A binder for this site on the archaeal signal recognition particle 19 kDa protein faces a mixed chemical problem. Helices, a loop and a strand set greasy side chains beside charged and polar ones, so covering the former risks cutting the latter off from water. Every binding outcome here is inferred from computed structures, and nothing has been measured.

The target sequence: MKKRIGKIIYPIYLDSKVSRSRGRRVPISLAAPNLRLDELINALAALDLKYNVEANSSHPASVYHSKGRVIVEYPGKKNELLKLIAKKVRELRAKRGKGS

The starting nanobody: QVQLVESGGGSVQAGGSLRLSCAASGNASSLKVVGWFRQAPGKEREGVAALRTSDGRTYYADSVKGRFTVSLDNAKNTVYLQMNSLKPEDTALYYCAANDFLLRHQVLNPLPYYYWGQGTQVTVSA

Structure prediction before any mutation:
């Protein structure tokens, strides 16, 4: 069976509360505090990227609280993808915060 | 910020009809898609119907096609779900959800939806 080739993304890669040694992979100036898996999914959907939520989307006990991951179909470099996602998360948070 | 408030739930006999309303307030003009979702006891939340706000394009789960109709009243910032020919298996808590961006894929998948109402109960007795 043919598997989708993609980049594995964890929320901690983009979380400003996580040090680089603990797993953050973007500059703190692009990161967002306490980034949740649902926000990661939201950003990917807003970027119109194809993604697959691995295992956690169907797990009844902890879907929204687990440290799940997504596999993203992206032809460019992983660091470029991470920066795109980080910027989109900040954009969406600002847009939604400004609404209030 | 957008707030969604559902109304119109209740109890009906099989074959009956209900109309659900989803009133959007706050920055409601920013919404690009509005969907109806439902969750029965012991089941996962599932998509029922959705509407694209720019042109009114609609999407339906196979289980409700021909029985349910989603529509938009732009003047009232309200999306309706008209439910006809109701069956006991339609019993669920119904949620309104929305996004401020378009979804090209899996429009009836609840995961990418950002704004959620608190739900309204629909009970269909045999």
């Amino acid at each position: 069976m043919k598997k989708r080739i993609g980049k594995i993304i964890y929320p901690i890669y983009l979380d400003s509360k996580v040090s680089r040694s603990r797993g953050r992979r973007v500059p703190i100036s692009l990161a967002a505090p306490n980034l949740r898996l649902d926000e990661l999914i939201n950003a990917l959907a807003a970027l119109d990227l194809k993604y697959n939520v691995e295992a956690n989307s169907s797990h009844p006990a902890s879907v929204y609280h687990s440290k799940g991951r997504v596999i993203v179909e992206y032809p460019g470099k992983k660091n470029e993808l991470l920066k795109l996602i980080a910027k989109k998360v900040r954009e969406l948070r600002a847009k939604r915060g400004k609404g209030s | 910020q957008v707030q969604l408030v559902e109304s119109g739930g209740g109890s009906v006999q099989a074959g009956g009809s209900l109309r659900l309303s989803c009133a959007a307030s706050g920055n409601a003009s920013s919404l690009k898609v509005v969907g109806w979702f439902r969750q029965a006891p012991g089941k996962e939340r599932e998509g029922v119907a959705a509407l694209r706000t720019s042109d009114g394009r609609t999407y339906y789960a196979d289980s409700v096609k021909g029985r349910f109709t989603v529509s938009l009243d732009n003047a009232k910032n309200t999306v309706y779900l008209q439910m006809n020919s109701l069956k006991p298996e339609d019993t669920a808590l119904y949620y309104c959800a929305a996004n401020d961006f378009l979804l090209r894929h899996q429009v009836l998948n609840p995961l990418p939806y950002y704004y959620w109402g608190q739900g309204t109960q629909v009970t269909v007795s045999a």

Numbering runs sequentially along each chain, rather than by an antibody scheme. Every mutation falls in the binder's CDR3 loop.

Problem: Binder Asp100 forms salt bridges with target Lys95 and Arg96, while Tyr113 grazes target Asn42. Does the D100N, Y113P variant show enhanced affinity over the starting design?

Solution: No, predicted affinity is greatly diminished, and no reliable pose emerges. The lost charge or proline's backbone constraint could be responsible.

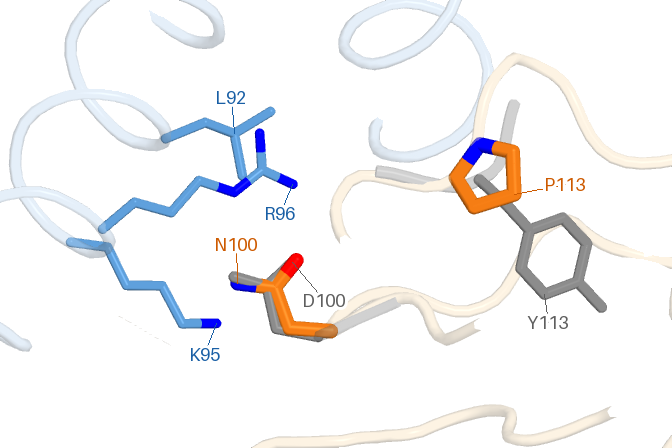
D100N and Y113P on the earlier pose, with old side chains gray, new ones orange, and target Leu92, Lys95 and Arg96 blue. Each close-up shows one of several predicted models, with close polar atoms joined by dashes; the text goes by what most predictions agree on, which may be fewer bonds.

Problem: Leu102 and Tyr115 only brush target Ala45 and Arg96, respectively. Is the binder improved by L102K with Y115G?

Solution: It appears not; predicted binding is about the same, so neither is kept. Lys102 skims target Ala45 and Asp48, Gly115 has no stable contact, and neighboring contacts reshuffle. Both positions seem peripheral.

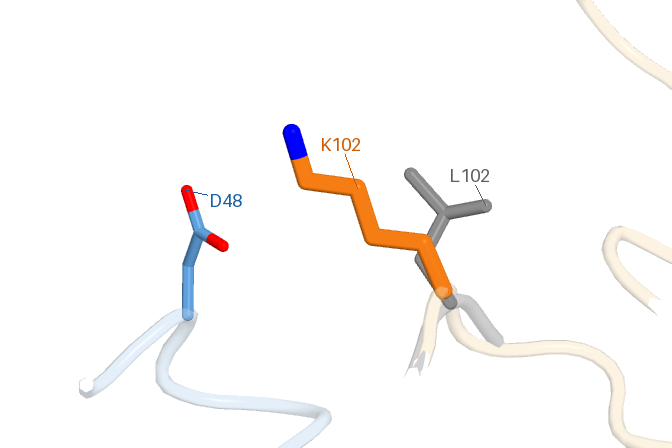
L102K beside target Asp48, with the old binder on the new pose.

Problem: The backbone of Pro112 hydrogen-bonds to target Asn42. Would P112Q hurt the binder's grip?

Solution: Yes, it is predicted to weaken binding, leaving the pose uncertain. Glutamine has a backbone carbonyl too, but proline's ring may be what holds it in position.

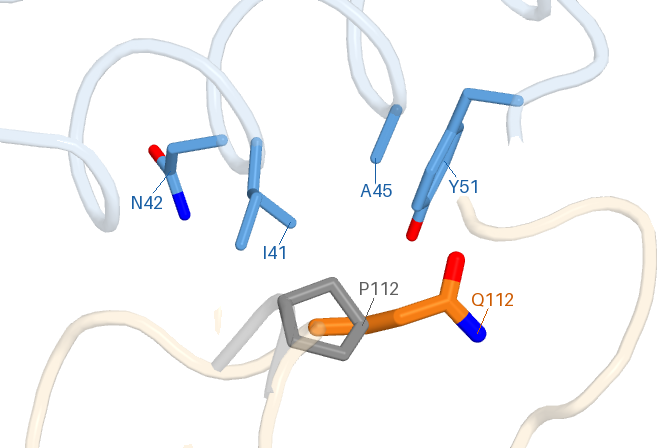
P112Q on the earlier pose, near target Ile41 and Asn42.

Problem: Next to that proline, Leu111 lightly touches target Ile41, Val53 and Tyr64. Does L111F with P112R affect binding?

Solution: It seems to: modelled binding weakens sharply, with no dependable pose. Losing proline again is a plausible cause, though the bulkier phenylalanine may contribute.

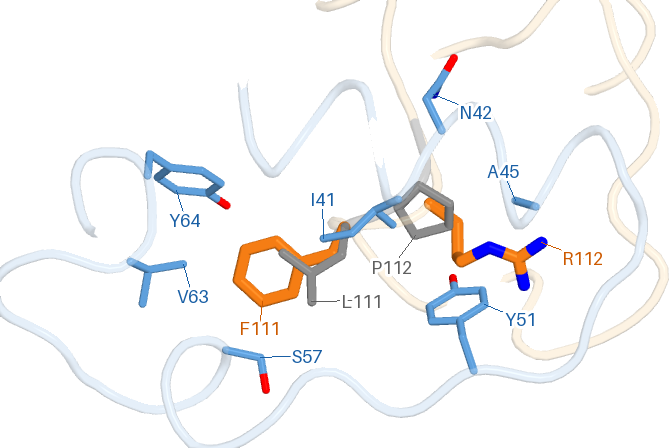
L111F and P112R on the earlier pose, near target Ile41, Asn42 and Tyr64.

Problem: Leu102 grazes target Ala45, and Arg104 packs and forms a salt bridge with target Asp48. Does the L102P, R104Y variant show enhanced affinity?

Solution: Yes, predicted affinity is enhanced, making this the best design so far. Pro102 still grazes Ala45, Tyr104 lies against Asp48, and binder His105 gains a hydrogen bond to that aspartate. Proline may stiffen the loop, but neither mutation can be credited alone.

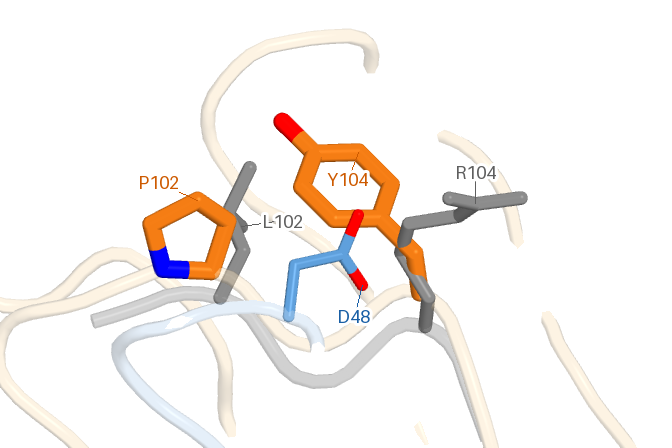
R104Y and L102P near target Asp48.

Problem: Tyr114 rests against target Asn42 and Arg96. Is the binder improved by Y114K?

Solution: It appears not; predicted binding worsens greatly, and the pose becomes unreliable. An aromatic face suits arginine's flat, charged tip, whereas lysine probably repels it.

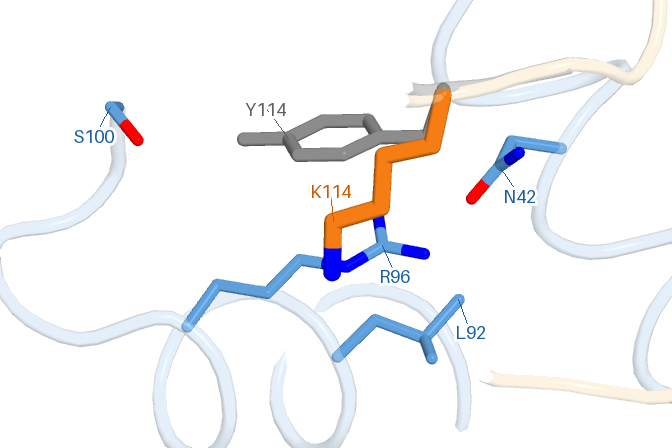
Y114K on the earlier pose, near target Asn42 and Arg96.

Problem: Pro112 retains its backbone bond to target Asn42. Would P112Q hurt now that the loop carries Pro102 and Tyr104?

Solution: Yes, predicted binding falls steeply, again without a trustworthy pose. A proline elsewhere apparently cannot replace the local shaping this one provides.

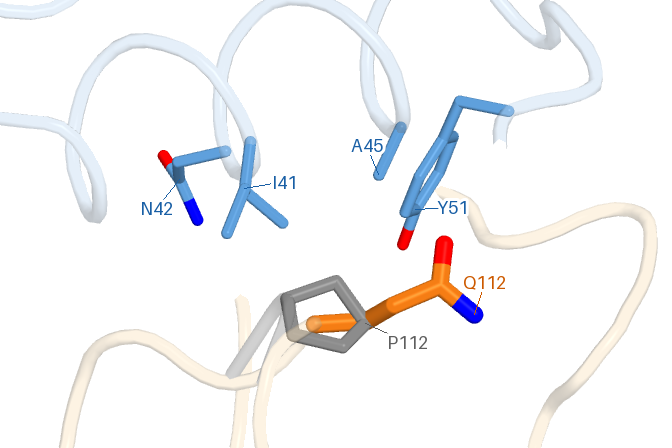
P112Q on the earlier pose, beside target Asn42 and Ala45.

Problem: Phe101 covers target Asn42, Ala45 and Ala46. Does F101W affect binding?

Solution: It seems to: computed binding is much weaker, and no convincing pose is found. The alanines likely offer too shallow a surface to accommodate tryptophan's double ring.

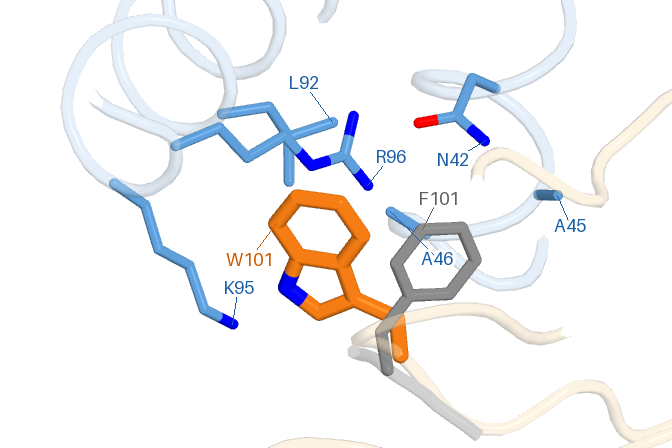
F101W on the earlier pose, against target Asn42, Ala45 and Ala46.

Problem: Asp100 pairs with target Arg96 and touches target Lys95, including through a backbone hydrogen bond. Does the D100W variant show enhanced affinity?

Solution: No, predicted affinity is greatly diminished, with the pose unresolved. This basic patch probably wants a negative charge, which tryptophan lacks.

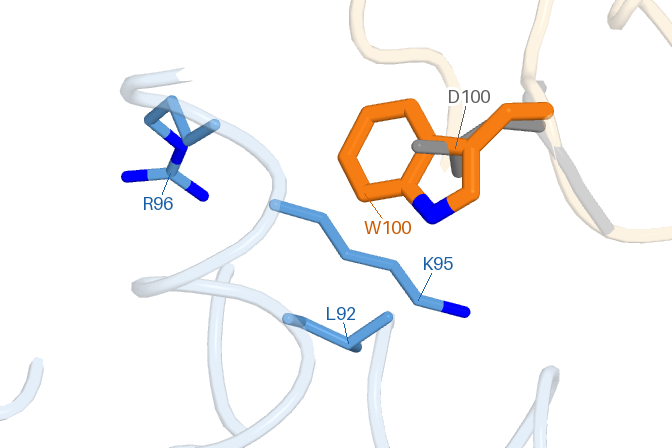
D100W near target Leu92, Lys95 and Arg96.

Problem: Gln106 hydrogen-bonds to the backbone of target Tyr51. Is the binder improved by Q106I?

Solution: It appears not; modelled binding is far worse, and the binder has no clear placement. Isoleucine's side chain cannot hydrogen-bond, which likely leaves the target strand without a partner.

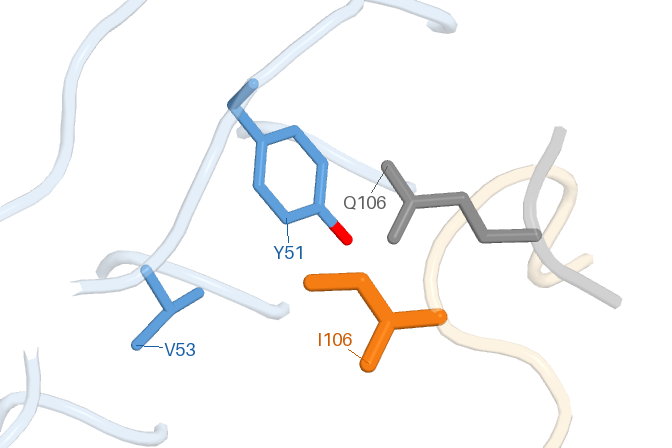
Q106I near target Tyr51 and Val53.

Problem: Phe101 sits on target Asn42, Ala45 and Ala46, and Tyr104 on target Asp48. Would F101V with Y104R hurt the grip?

Solution: No, it is predicted to improve it, and this becomes the best design so far. Val101 contacts target Ala45, Ala46 and Leu92, and Arg104 restores the Asp48 salt bridge. Binder Asn99 gains a hydrogen bond to target Arg96, His105 shifts from Asp48 to target Tyr51, and Asp100 loses its packing and backbone bond with target Lys95. A closer fit, the restored charge or both could explain the gain.

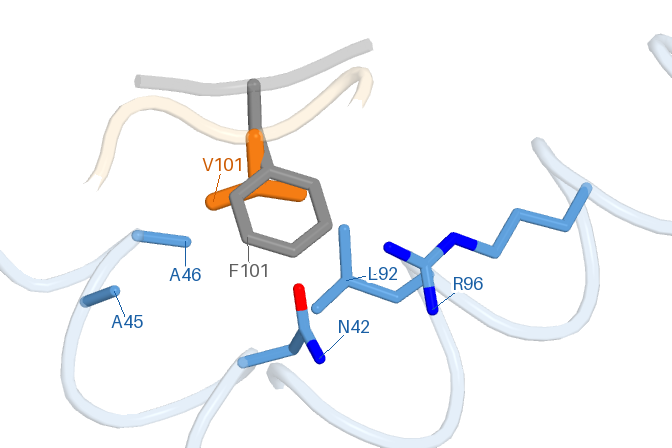
F101V near target Ala45, Ala46 and Leu92, with the old binder on the new pose.

Problem: His105 lies against target Lys50 and Tyr51, with a backbone hydrogen bond to the latter. Does H105Y affect binding?

Solution: It seems to: predicted binding improves, and the mutation is carried forward. Tyr105 contacts the same pair without that bond. Its larger ring may cover lysine's hydrocarbon stem and the neighboring tyrosine more fully.

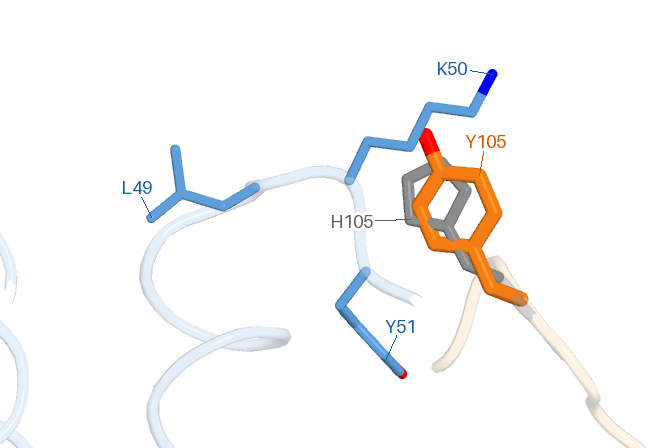
H105Y beside target Lys50 and Tyr51.

Problem: Asp100 now bridges to target Lys95 and Arg96, while Pro102 skims target Ala45. Does the D100I, P102V variant show enhanced affinity?

Solution: No, predicted affinity is diminished. Ile100 only brushes Arg96, and Val102 still skims Ala45. Losing the salt bridges is the likelier cause, in line with the other replacements of Asp100, although losing proline may also matter.

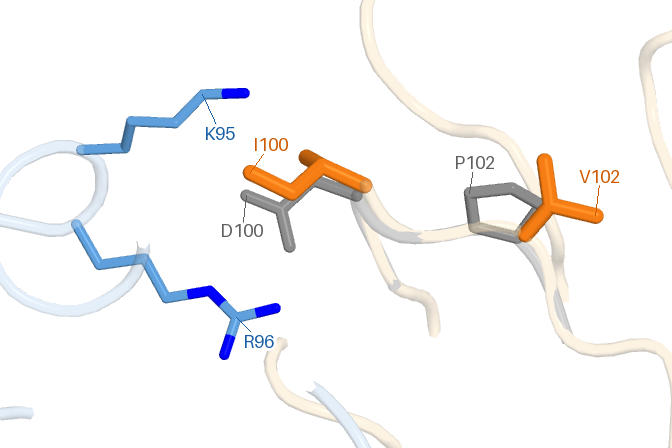
D100I and P102V near target Lys95 and Arg96.

Problem: Asn109 grazes target Val53, and Leu111 nestles against target Leu37, Asp38 and Ile41. Is the binder improved by N109V with L111Y?

Solution: It appears not; predicted binding worsens greatly. Val109 makes no lasting contact, and Tyr111 leaves the helix for target Ala55. The ring may not fit leucine's niche, though the two effects cannot be separated.

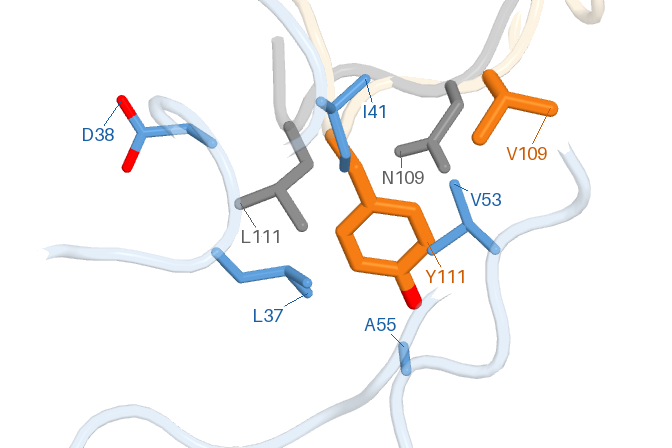
L111Y and N109V near target Leu37, Ile41, Val53 and Ala55.

Problem: Tyr105 covers target Lys50 and Tyr51, and Tyr114 leans on target Arg96. Would Y105S with Y114F hurt the grip?

Solution: Yes, it is expected to weaken binding. Ser105 hydrogen-bonds to the Tyr51 backbone and binder Gln106 gains contact with target Asn52, but the packing at 105 disappears. Since Phe114 still meets Arg96, the lost ring at 105 is the stronger suspect.

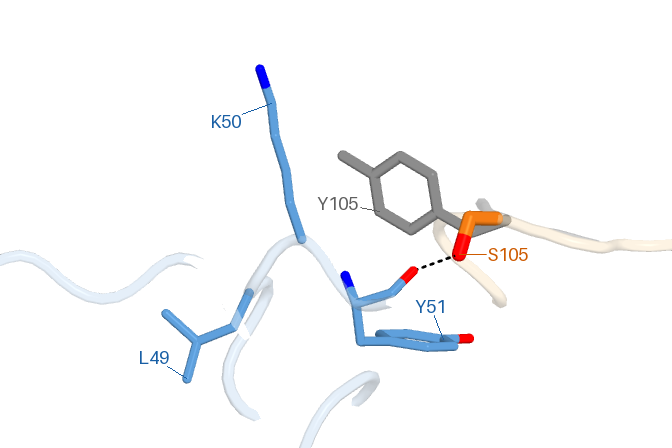
Y105S near target Lys50 and Tyr51.

Problem: Arg104 holds a salt bridge with target Asp48. Does R104L affect binding?

Solution: It seems to: modelled binding weakens. Leu104 hardly reaches Asp48, apparently supplying neither arginine's charge pairing nor the packing tyrosine offered earlier.

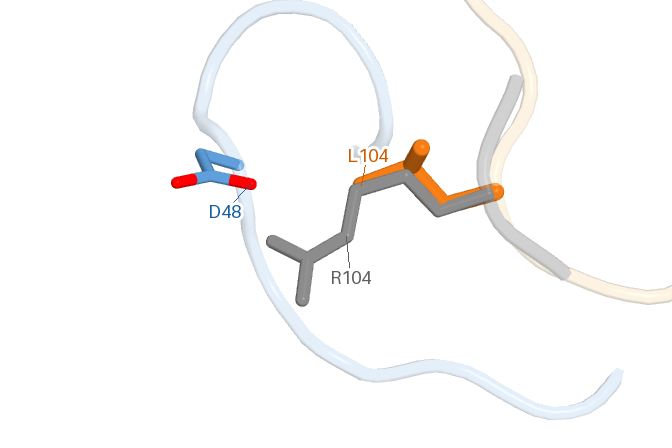
R104L beside target Asp48.

Problem: Asn109 makes only glancing contact with target Val53. Does the N109L variant show enhanced affinity?

Solution: Yes, predicted affinity is enhanced, giving a new best design so far. Leu109 packs against Val53, matching one greasy side chain with another. Leucine's extra length may supply reach that valine lacked in the earlier double mutant.

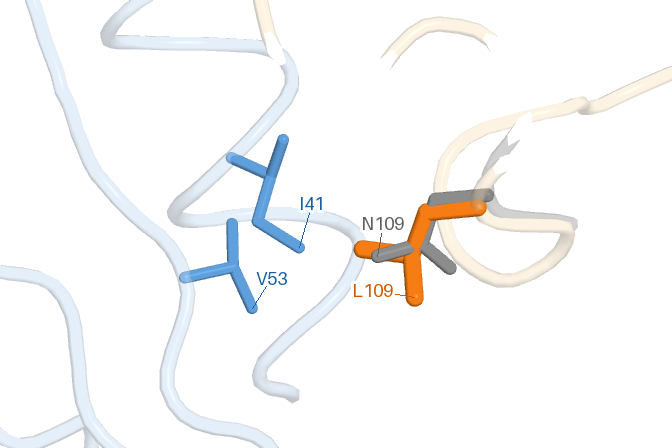
N109L near target Ile41 and Val53.

Problem: Val101 rests on target Ala45 and Ala46, and Tyr114 on target Arg96. Is the binder improved by V101I with Y114F?

Solution: It appears not; predicted binding stays level, and neither is kept. Ile101 adds contacts with target Asn42 and Leu92 without evident benefit. Phe114 keeps its hold on Arg96, suggesting that the ring matters more than the hydroxyl.

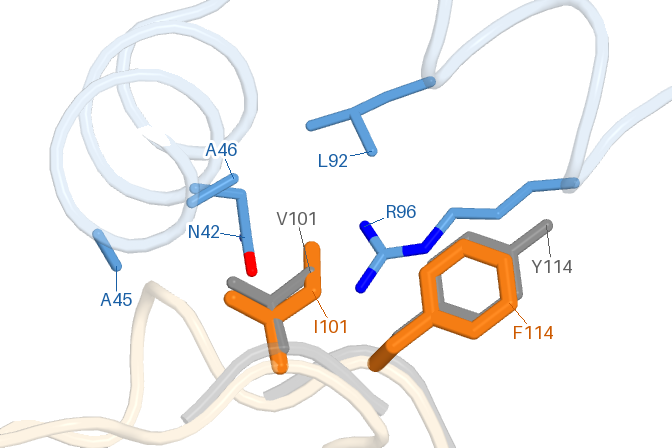
V101I and Y114F near target Ala45, Ala46, Leu92 and Arg96.

The best design overall carries F101V, L102P, H105Y and N109L, with position 104 back to its original arginine. It has a confidently modelled interface and is predicted to bind far better than the start.

The final sequence: QVQLVESGGGSVQAGGSLRLSCAASGNASSLKVVGWFRQAPGKEREGVAALRTSDGRTYYADSVKGRFTVSLDNAKNTVYLQMNSLKPEDTALYYCAANDVPLRYQVLLPLPYYYWGQGTQVTVSA

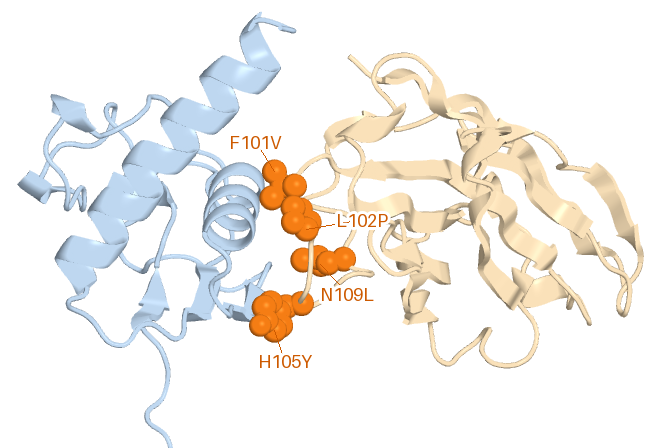
The final complex, with the target pale blue, the binder pale orange and side chains that differ from the start as orange spheres.

The predictions favor a CDR3 that matches this target patch by patch. Charges meet their opposites, with binder Asp100 at target Arg96 and binder Arg104 at target Asp48. Moderately sized aliphatic side chains cover the greasy spots: Val101 on target Ala45 and Ala46, Leu109 on target Val53, and Leu111 on target Leu37 and Ile41. Aromatic rings suit the long basic residues, with Tyr105 on target Lys50 and adjacent Tyr51, and Tyr114 on target Arg96.

The models also favor keeping the polar anchors. Binder Asn99 hydrogen-bonds to target Asn42 and Arg96, Gln106 to the target strand at Asn52 and Val53, and the Pro112 backbone to Asn42. They disfavor replacing Pro112, removing the charge at 100, or placing tryptophan at 101, an aliphatic side chain at 104 or 106, or lysine at 114. Aromatics at 111 also look risky, though they appear only in paired mutations.